# Mutating a minibinder against CoA pyrophosphatase

The target is CoA pyrophosphatase from Alphaproteobacteria.

Target sequence: MDPLESRRAAAVLVPIVLHKPELTVLLTQRTDHLASHAGQIAFPGGKVDQDDRDALAAALRETREETGLDQTYIEPIGFLDAYLTRVTGFQIVPVVALVRPGFVLSPHEGEVADIFEVPLRFLMSRENHLRHSRQWQGKERYFYAMPYGERYIWGATAGMIMNLYDRLYRAP

Starting binder sequence: SRQLRRIIDRMMKNPIAAAVLEQANNFFSEYPDATDREIAQYLIEQLEPNADSPTIRRFIAMLRQYLADNQ

In silico complex, binder last:
């Protein structure tokens, strides 16, 4: 990497909801501006603003803006390794947090089409990390996907989930 | 490439182009060795369905010029 090149800062919340008997992960379906498809599935989050004190502050602010989830329900417990976006050049800081149940959500219609929860056990089961492919410019290109009903989790979100798996279930 | 970075920065200010960029980040998430030319080609492909917009047409033209300059 060019030593003069800098990356822009972004943050996401990895919200593990403390439902009994089974933990879930809260995710969003982004509003699709491309007219033909449902938007990408993503953790709540966004760019770090000038006024954000740090990545945690950005993740909490964006989560509230996008989902209405009040930070009083959120207990941050750590960070995953930064995730680098290839095209836009962002460094995303994933903030892992525990979320107390009982919250009320209010999706921001301009940014979020839906909010849903997936069992943590499903996301942490390697059998659900499928190796899918697509054709592009005459080549078959492989990627990981985690289909959950009609939700198709792939790309950066799948990558961060796999990093969570490594942090929680793999030896150091 | 600084030239491609500047085009991408302008695209981020447009909601349609920004959605294409988000999709592109996901598409290339597992291809760390993808070239800037490959990225530009992908962006053109994903922008074309919205080429009825003058702003989107301008982004496509800028990306095509980038490809011409960086063969």

All structures and binding outcomes here are computational estimates, and none has been measured.

## Round 1: D9Q

D9Q is predicted to destabilize the complex relative to the starting design, which serves as the parent. Asp9, in the binder's first helix, forms a salt bridge with target Arg8. Glutamine still touches that arginine but is neutral, so the lost charge pairing is the likely cost. Asp9 stays.

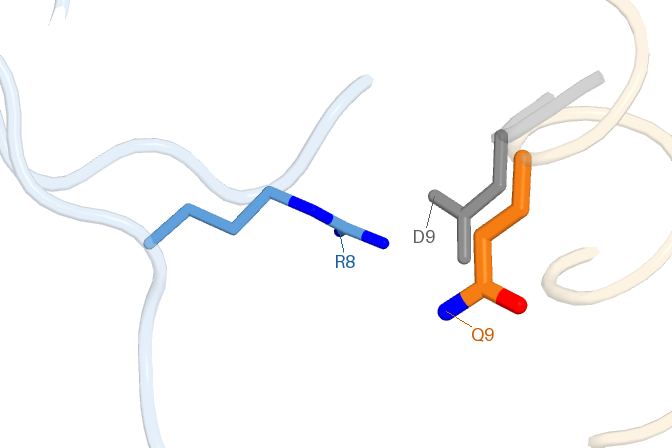
D9Q beside target Arg8, with the old side chain gray, the new one orange and target residues blue. In every panel, a dashed line is a polar contact in that particular model; a bond that most other predictions lack is treated as absent in the text.

## Round 2: Y42R

The predicted affinity of the Y42R variant comes out far behind the parent's. Tyr42, in the binder's third helix, rests against target Trp136, which arginine hardly reaches. Elsewhere, binder Gln23 gains contact with target Gln40, while binder Glu30 loses its bonds to target Arg131 and Tyr144. Losing the aromatic pairing probably contributes, and the mutation is dropped.

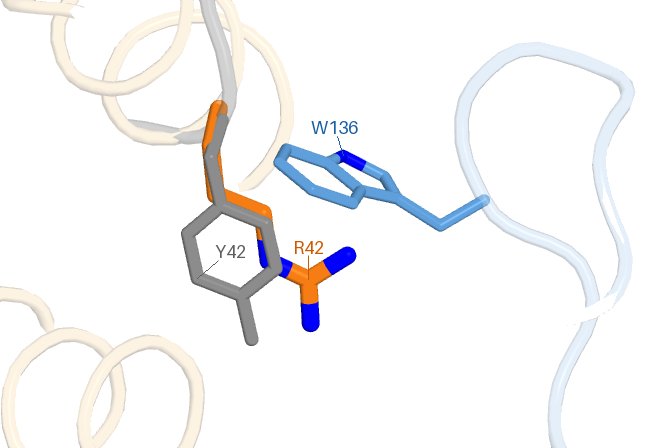
Y42R beside target Trp136.

## Round 3: Y31M

With Y31M in place, the target is expected to be engaged about as well as by the parent. Tyr31, in the binder loop after the second helix, lies against target Arg141 and hydrogen-bonds to the backbone of target Tyr142. Methionine keeps only the Arg141 contact, suggesting that the hydrogen bond is dispensable. The parent is retained.

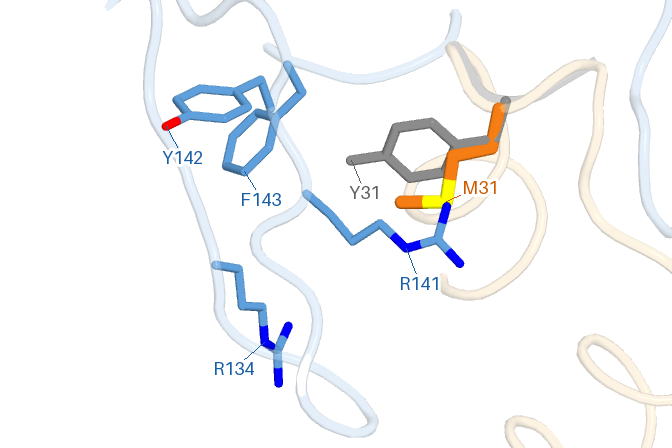
Y31M with target Arg134, Arg141, Tyr142 and Phe143.

## Round 4: Q23H

The modelled interface after Q23H is plausibly more stable than the parent's. Gln23, in the binder's second helix, only grazes target Leu34, Gln40 and Trp154. Histidine settles against target His37 and Trp154, where a flat ring may suit the aromatic neighbours. Among other shifts, the backbone of binder Pro32 gains a hydrogen bond to target Arg86, and binder Leu43 meets target Val87. This variant becomes the parent.

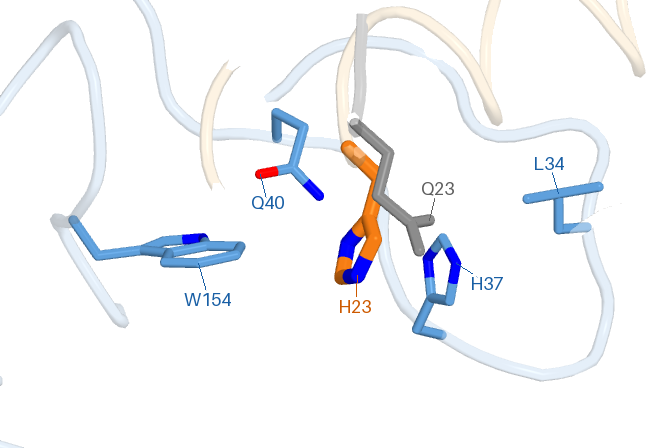
Q23H with target Leu34, His37, Gln40 and Trp154.

## Round 5: N26T

For predicted binding, N26T is very harmful. Asn26, in the binder's second helix, contacts target Trp154 and Gly155 and hydrogen-bonds to target Gln40 and the Ala156 backbone. Threonine keeps Gln40 and Trp154 but loses the other two, and binder His23 also comes away from Trp154. The shorter, branched side chain seems unable to span this site, so Asn26 stays.

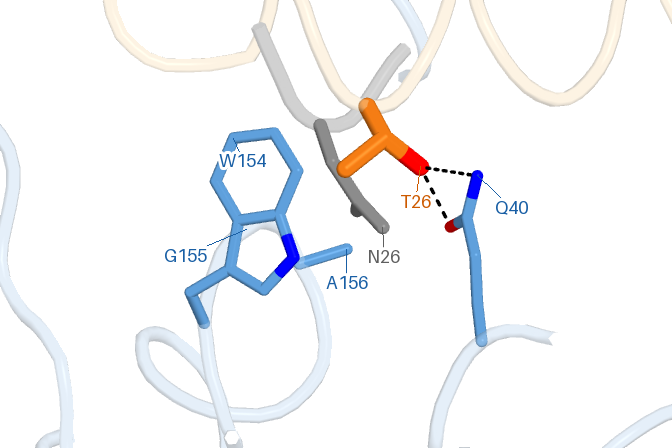
N26T with target Gln40, Trp154, Gly155 and Ala156.

## Round 6: Y42R

With Y42R in place, now alongside His23, the binder appears in the model to underperform the parent. Here binder Tyr42 both contacts target Trp136 and hydrogen-bonds to target Arg134. Arginine keeps the contact but loses the bond, and binder His23 separates from target Trp154. A flexible, positive side chain may be a poor substitute for a ring on this arginine-rich surface. Tyr42 stays.

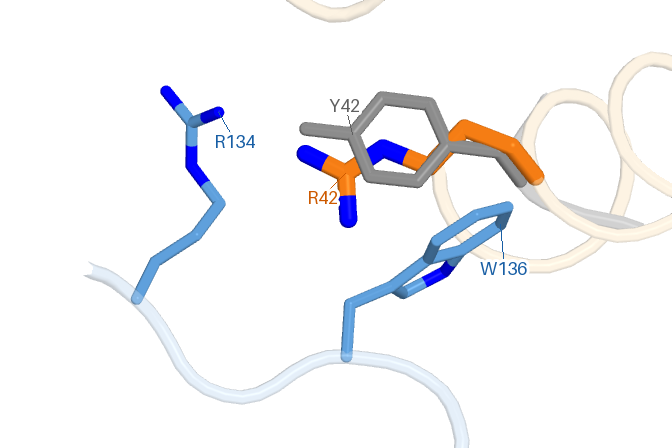
Y42R with target Arg134 and Trp136.

## Round 7: E30V

E30V is computed to destabilize the complex relative to the parent. Binder loop residue Glu30 forms a salt bridge with target Arg131, touches target Phe143 and Tyr144, and hydrogen-bonds to the Tyr144 backbone. Valine retains only Phe143, and binder Tyr31 trades its bond to target Tyr142 for one to the Arg134 backbone. Lost reach and polarity could both matter. The mutation is dropped.

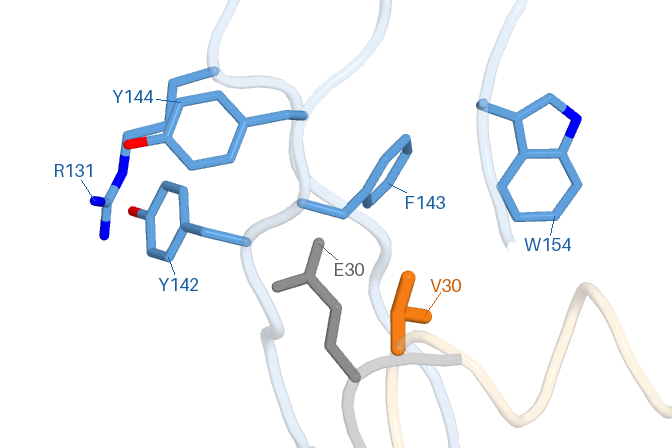
E30V with target Arg131, Tyr142, Phe143, Tyr144 and Trp154.

## Round 8: Y42W

Set against the parent, the Y42W variant comes out behind in predicted affinity. Tryptophan preserves the contact with target Trp136 but not the hydrogen bond to target Arg134. Binder Pro32 and Asp36 also lose their bonds to target Arg86, and binder Leu43 leaves target Val87. The larger ring may unsettle its surroundings, so aromatic character alone seems insufficient. Tyr42 stays.

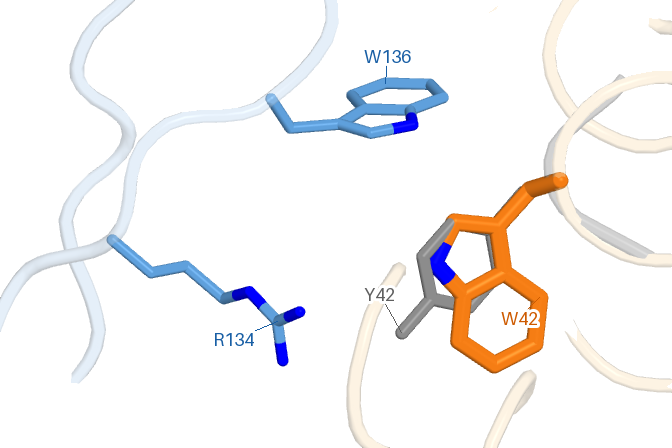
Y42W with target Arg134 and Trp136.

## Round 9: Y31H

With Y31H in place, the target is predicted to be engaged better than by the parent. Histidine makes the same contacts as tyrosine, with target Arg141 and the Tyr142 backbone, so local contacts do not explain the gain. Elsewhere, binder Arg5, Met12 and Phe27 pick up target Ser6, Arg8 and Arg134, respectively. Binder Phe28 leaves target Arg86, and binder Glu30 loses its salt bridge and hydrogen bond, which suggests that neither bond is essential. The new parent carries Q23H+Y31H.

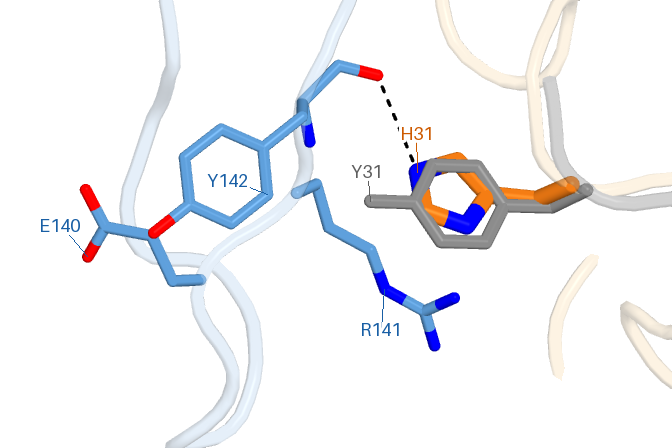
Y31H with target Glu140, Arg141 and Tyr142.

## Round 10: N25D

After N25D, the modelled interface is plausibly as stable as before. Asn25, in the binder's second helix, hydrogen-bonds to the backbone of target Val87 and Thr88 and to the Thr88 side chain. Aspartate preserves these bonds, probably because it offers acceptor oxygens on a similar frame. The parent is retained.

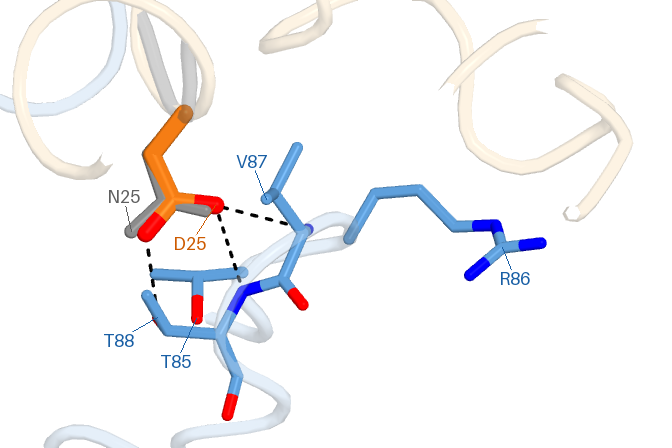
N25D with target Thr85, Arg86, Val87 and Thr88.

## Round 11: N26D

For binding to the target, N26D is predicted to be severely harmful. Aspartate keeps the contacts of binder Asn26 with target Gln40, Trp154, Gly155 and Ala156. Binder Pro32 loses its bond to target Arg86, but binder Glu30 regains its polar bonds, so the contacts do not account for so large a drop. One possibility is that this site shields the new charge from water, at a cost that a neutral amide avoids. Asn26 stays.

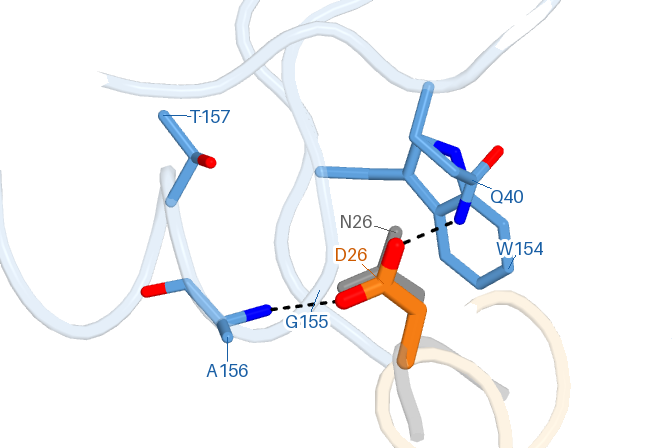
N26D with target Gln40, Trp154, Gly155, Ala156 and Thr157.

## Round 12: T35S

With T35S in place, the binder appears to match the parent in predicted binding. Thr35, in the loop before the binder's third helix, only brushes target Arg86, as does serine. The methyl group seems to add little, and the parent is retained.

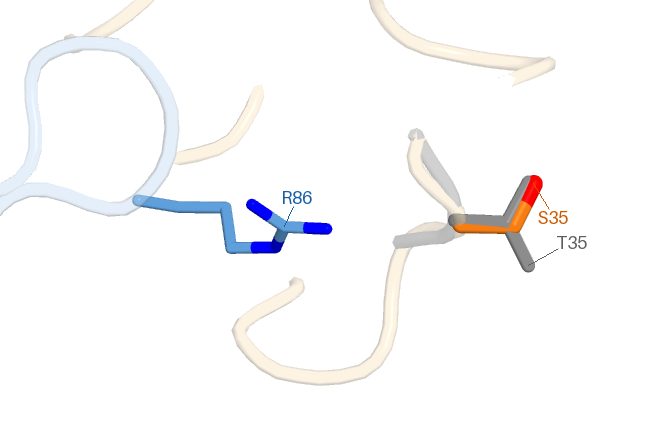
T35S beside target Arg86.

## Round 13: Q41E

Q41E leaves the computed stability of the complex about unchanged. Gln41, in the binder's third helix, touches target Trp136 and hydrogen-bonds to target Gln137. Glutamate keeps only the bond, while binder Glu45 gains a salt bridge with target Arg134. These changes may offset each other. Gln41 stays.

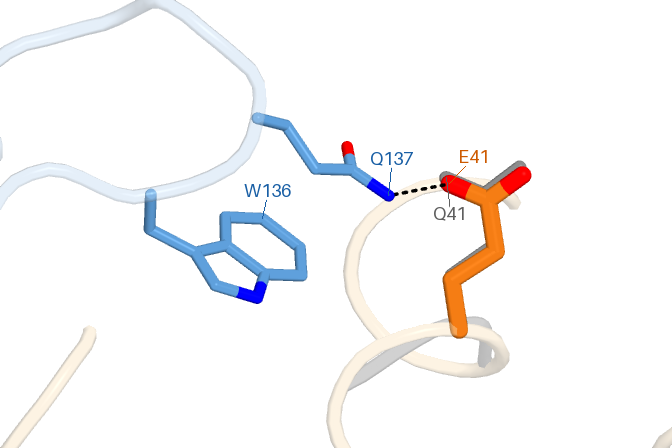
Q41E with target Trp136 and Gln137.

## Round 14: I39V

The expected affinity of the I39V variant comes out about even with the parent's. Ile39, in the binder's third helix, sits against target Arg86 and Val87. Valine reaches both, so a smaller branched hydrophobic residue seems sufficient. The parent is retained.

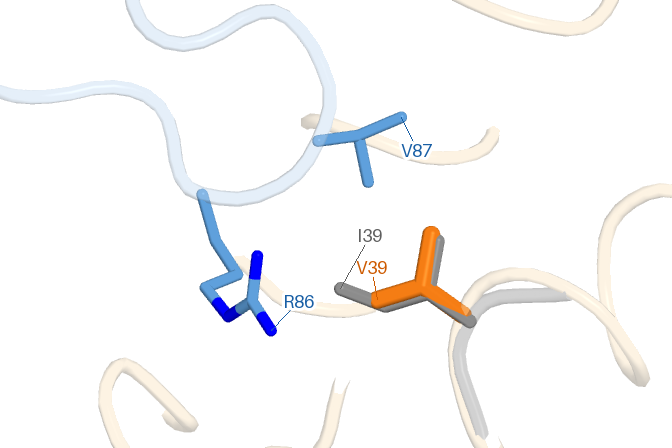
I39V with target Arg86 and Val87.

## Round 15: D9E

With D9E in place, the modelled binder engages the target about as well as the parent does. Glutamate preserves the salt bridge from the first helix to target Arg8. Taken with D9Q, this suggests that charge matters more than length here. Asp9 stays.

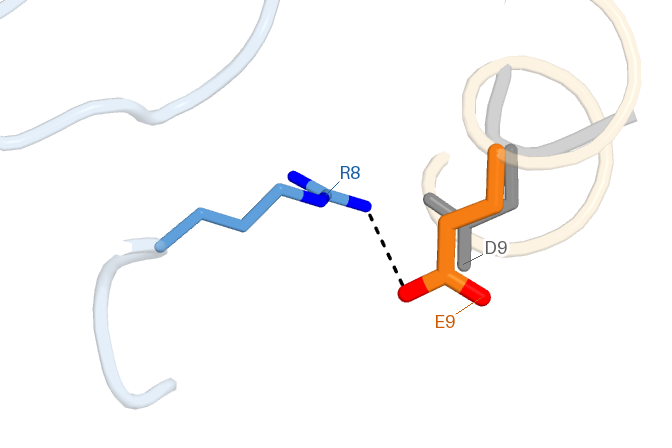
D9E beside target Arg8.

## Round 16: I16M

The predicted interface after I16M is plausibly as stable as the parent's. Ile16, early in the binder's second helix, makes only glancing contact with target His33 and Leu34. Methionine does likewise, consistent with a peripheral position, and is not carried forward.

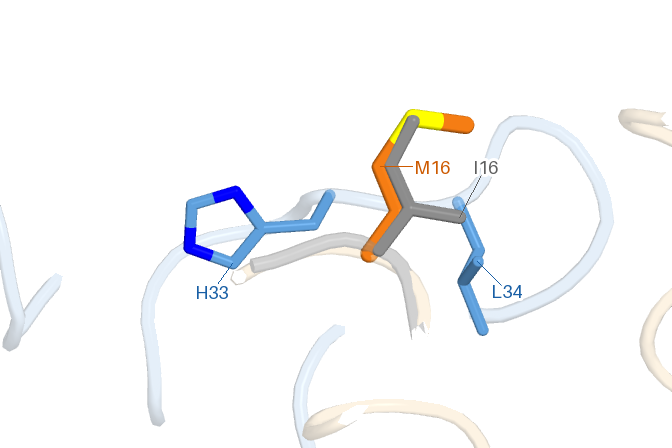
I16M with target His33 and Leu34.

## The resulting design and the target's preferences

The best design carries Q23H+Y31H. Its interface is modelled with confidence, and it is predicted to bind better than the starting design.

Final binder sequence: SRQLRRIIDRMMKNPIAAAVLEHANNFFSEHPDATDREIAQYLIEQLEPNADSPTIRRFIAMLRQYLADNQ

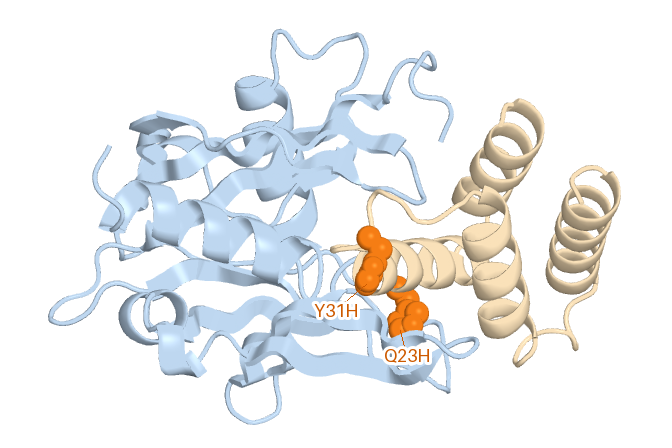
The whole final complex, with the target pale blue, the binder pale orange and the Q23H and Y31H side chains as orange spheres.

The predictions favor a neutral amide at binder position 26, reaching target Gln40 and the stretch from Trp154 to Ala156, and tyrosine at position 42 against target Trp136. They favor histidine at binder position 23, beside target His37 and Trp154, and at position 31, beside target Arg141, although the reason for the latter is unclear. Binder position 9 does best with an acidic side chain facing target Arg8, and position 30 prefers glutamate to valine.

Along target Thr85 to Thr88, the models accept either asparagine or aspartate at binder position 25, and either isoleucine or valine at 39. The conservative swaps at binder positions 16, 35 and 41 make little difference.

The predictions disfavor threonine or aspartate at binder position 26, arginine or tryptophan at 42, and neutral glutamine at 9. Preserving contacts is not enough: the same change from asparagine to aspartate is tolerated at position 25 and carries a large predicted cost at 26.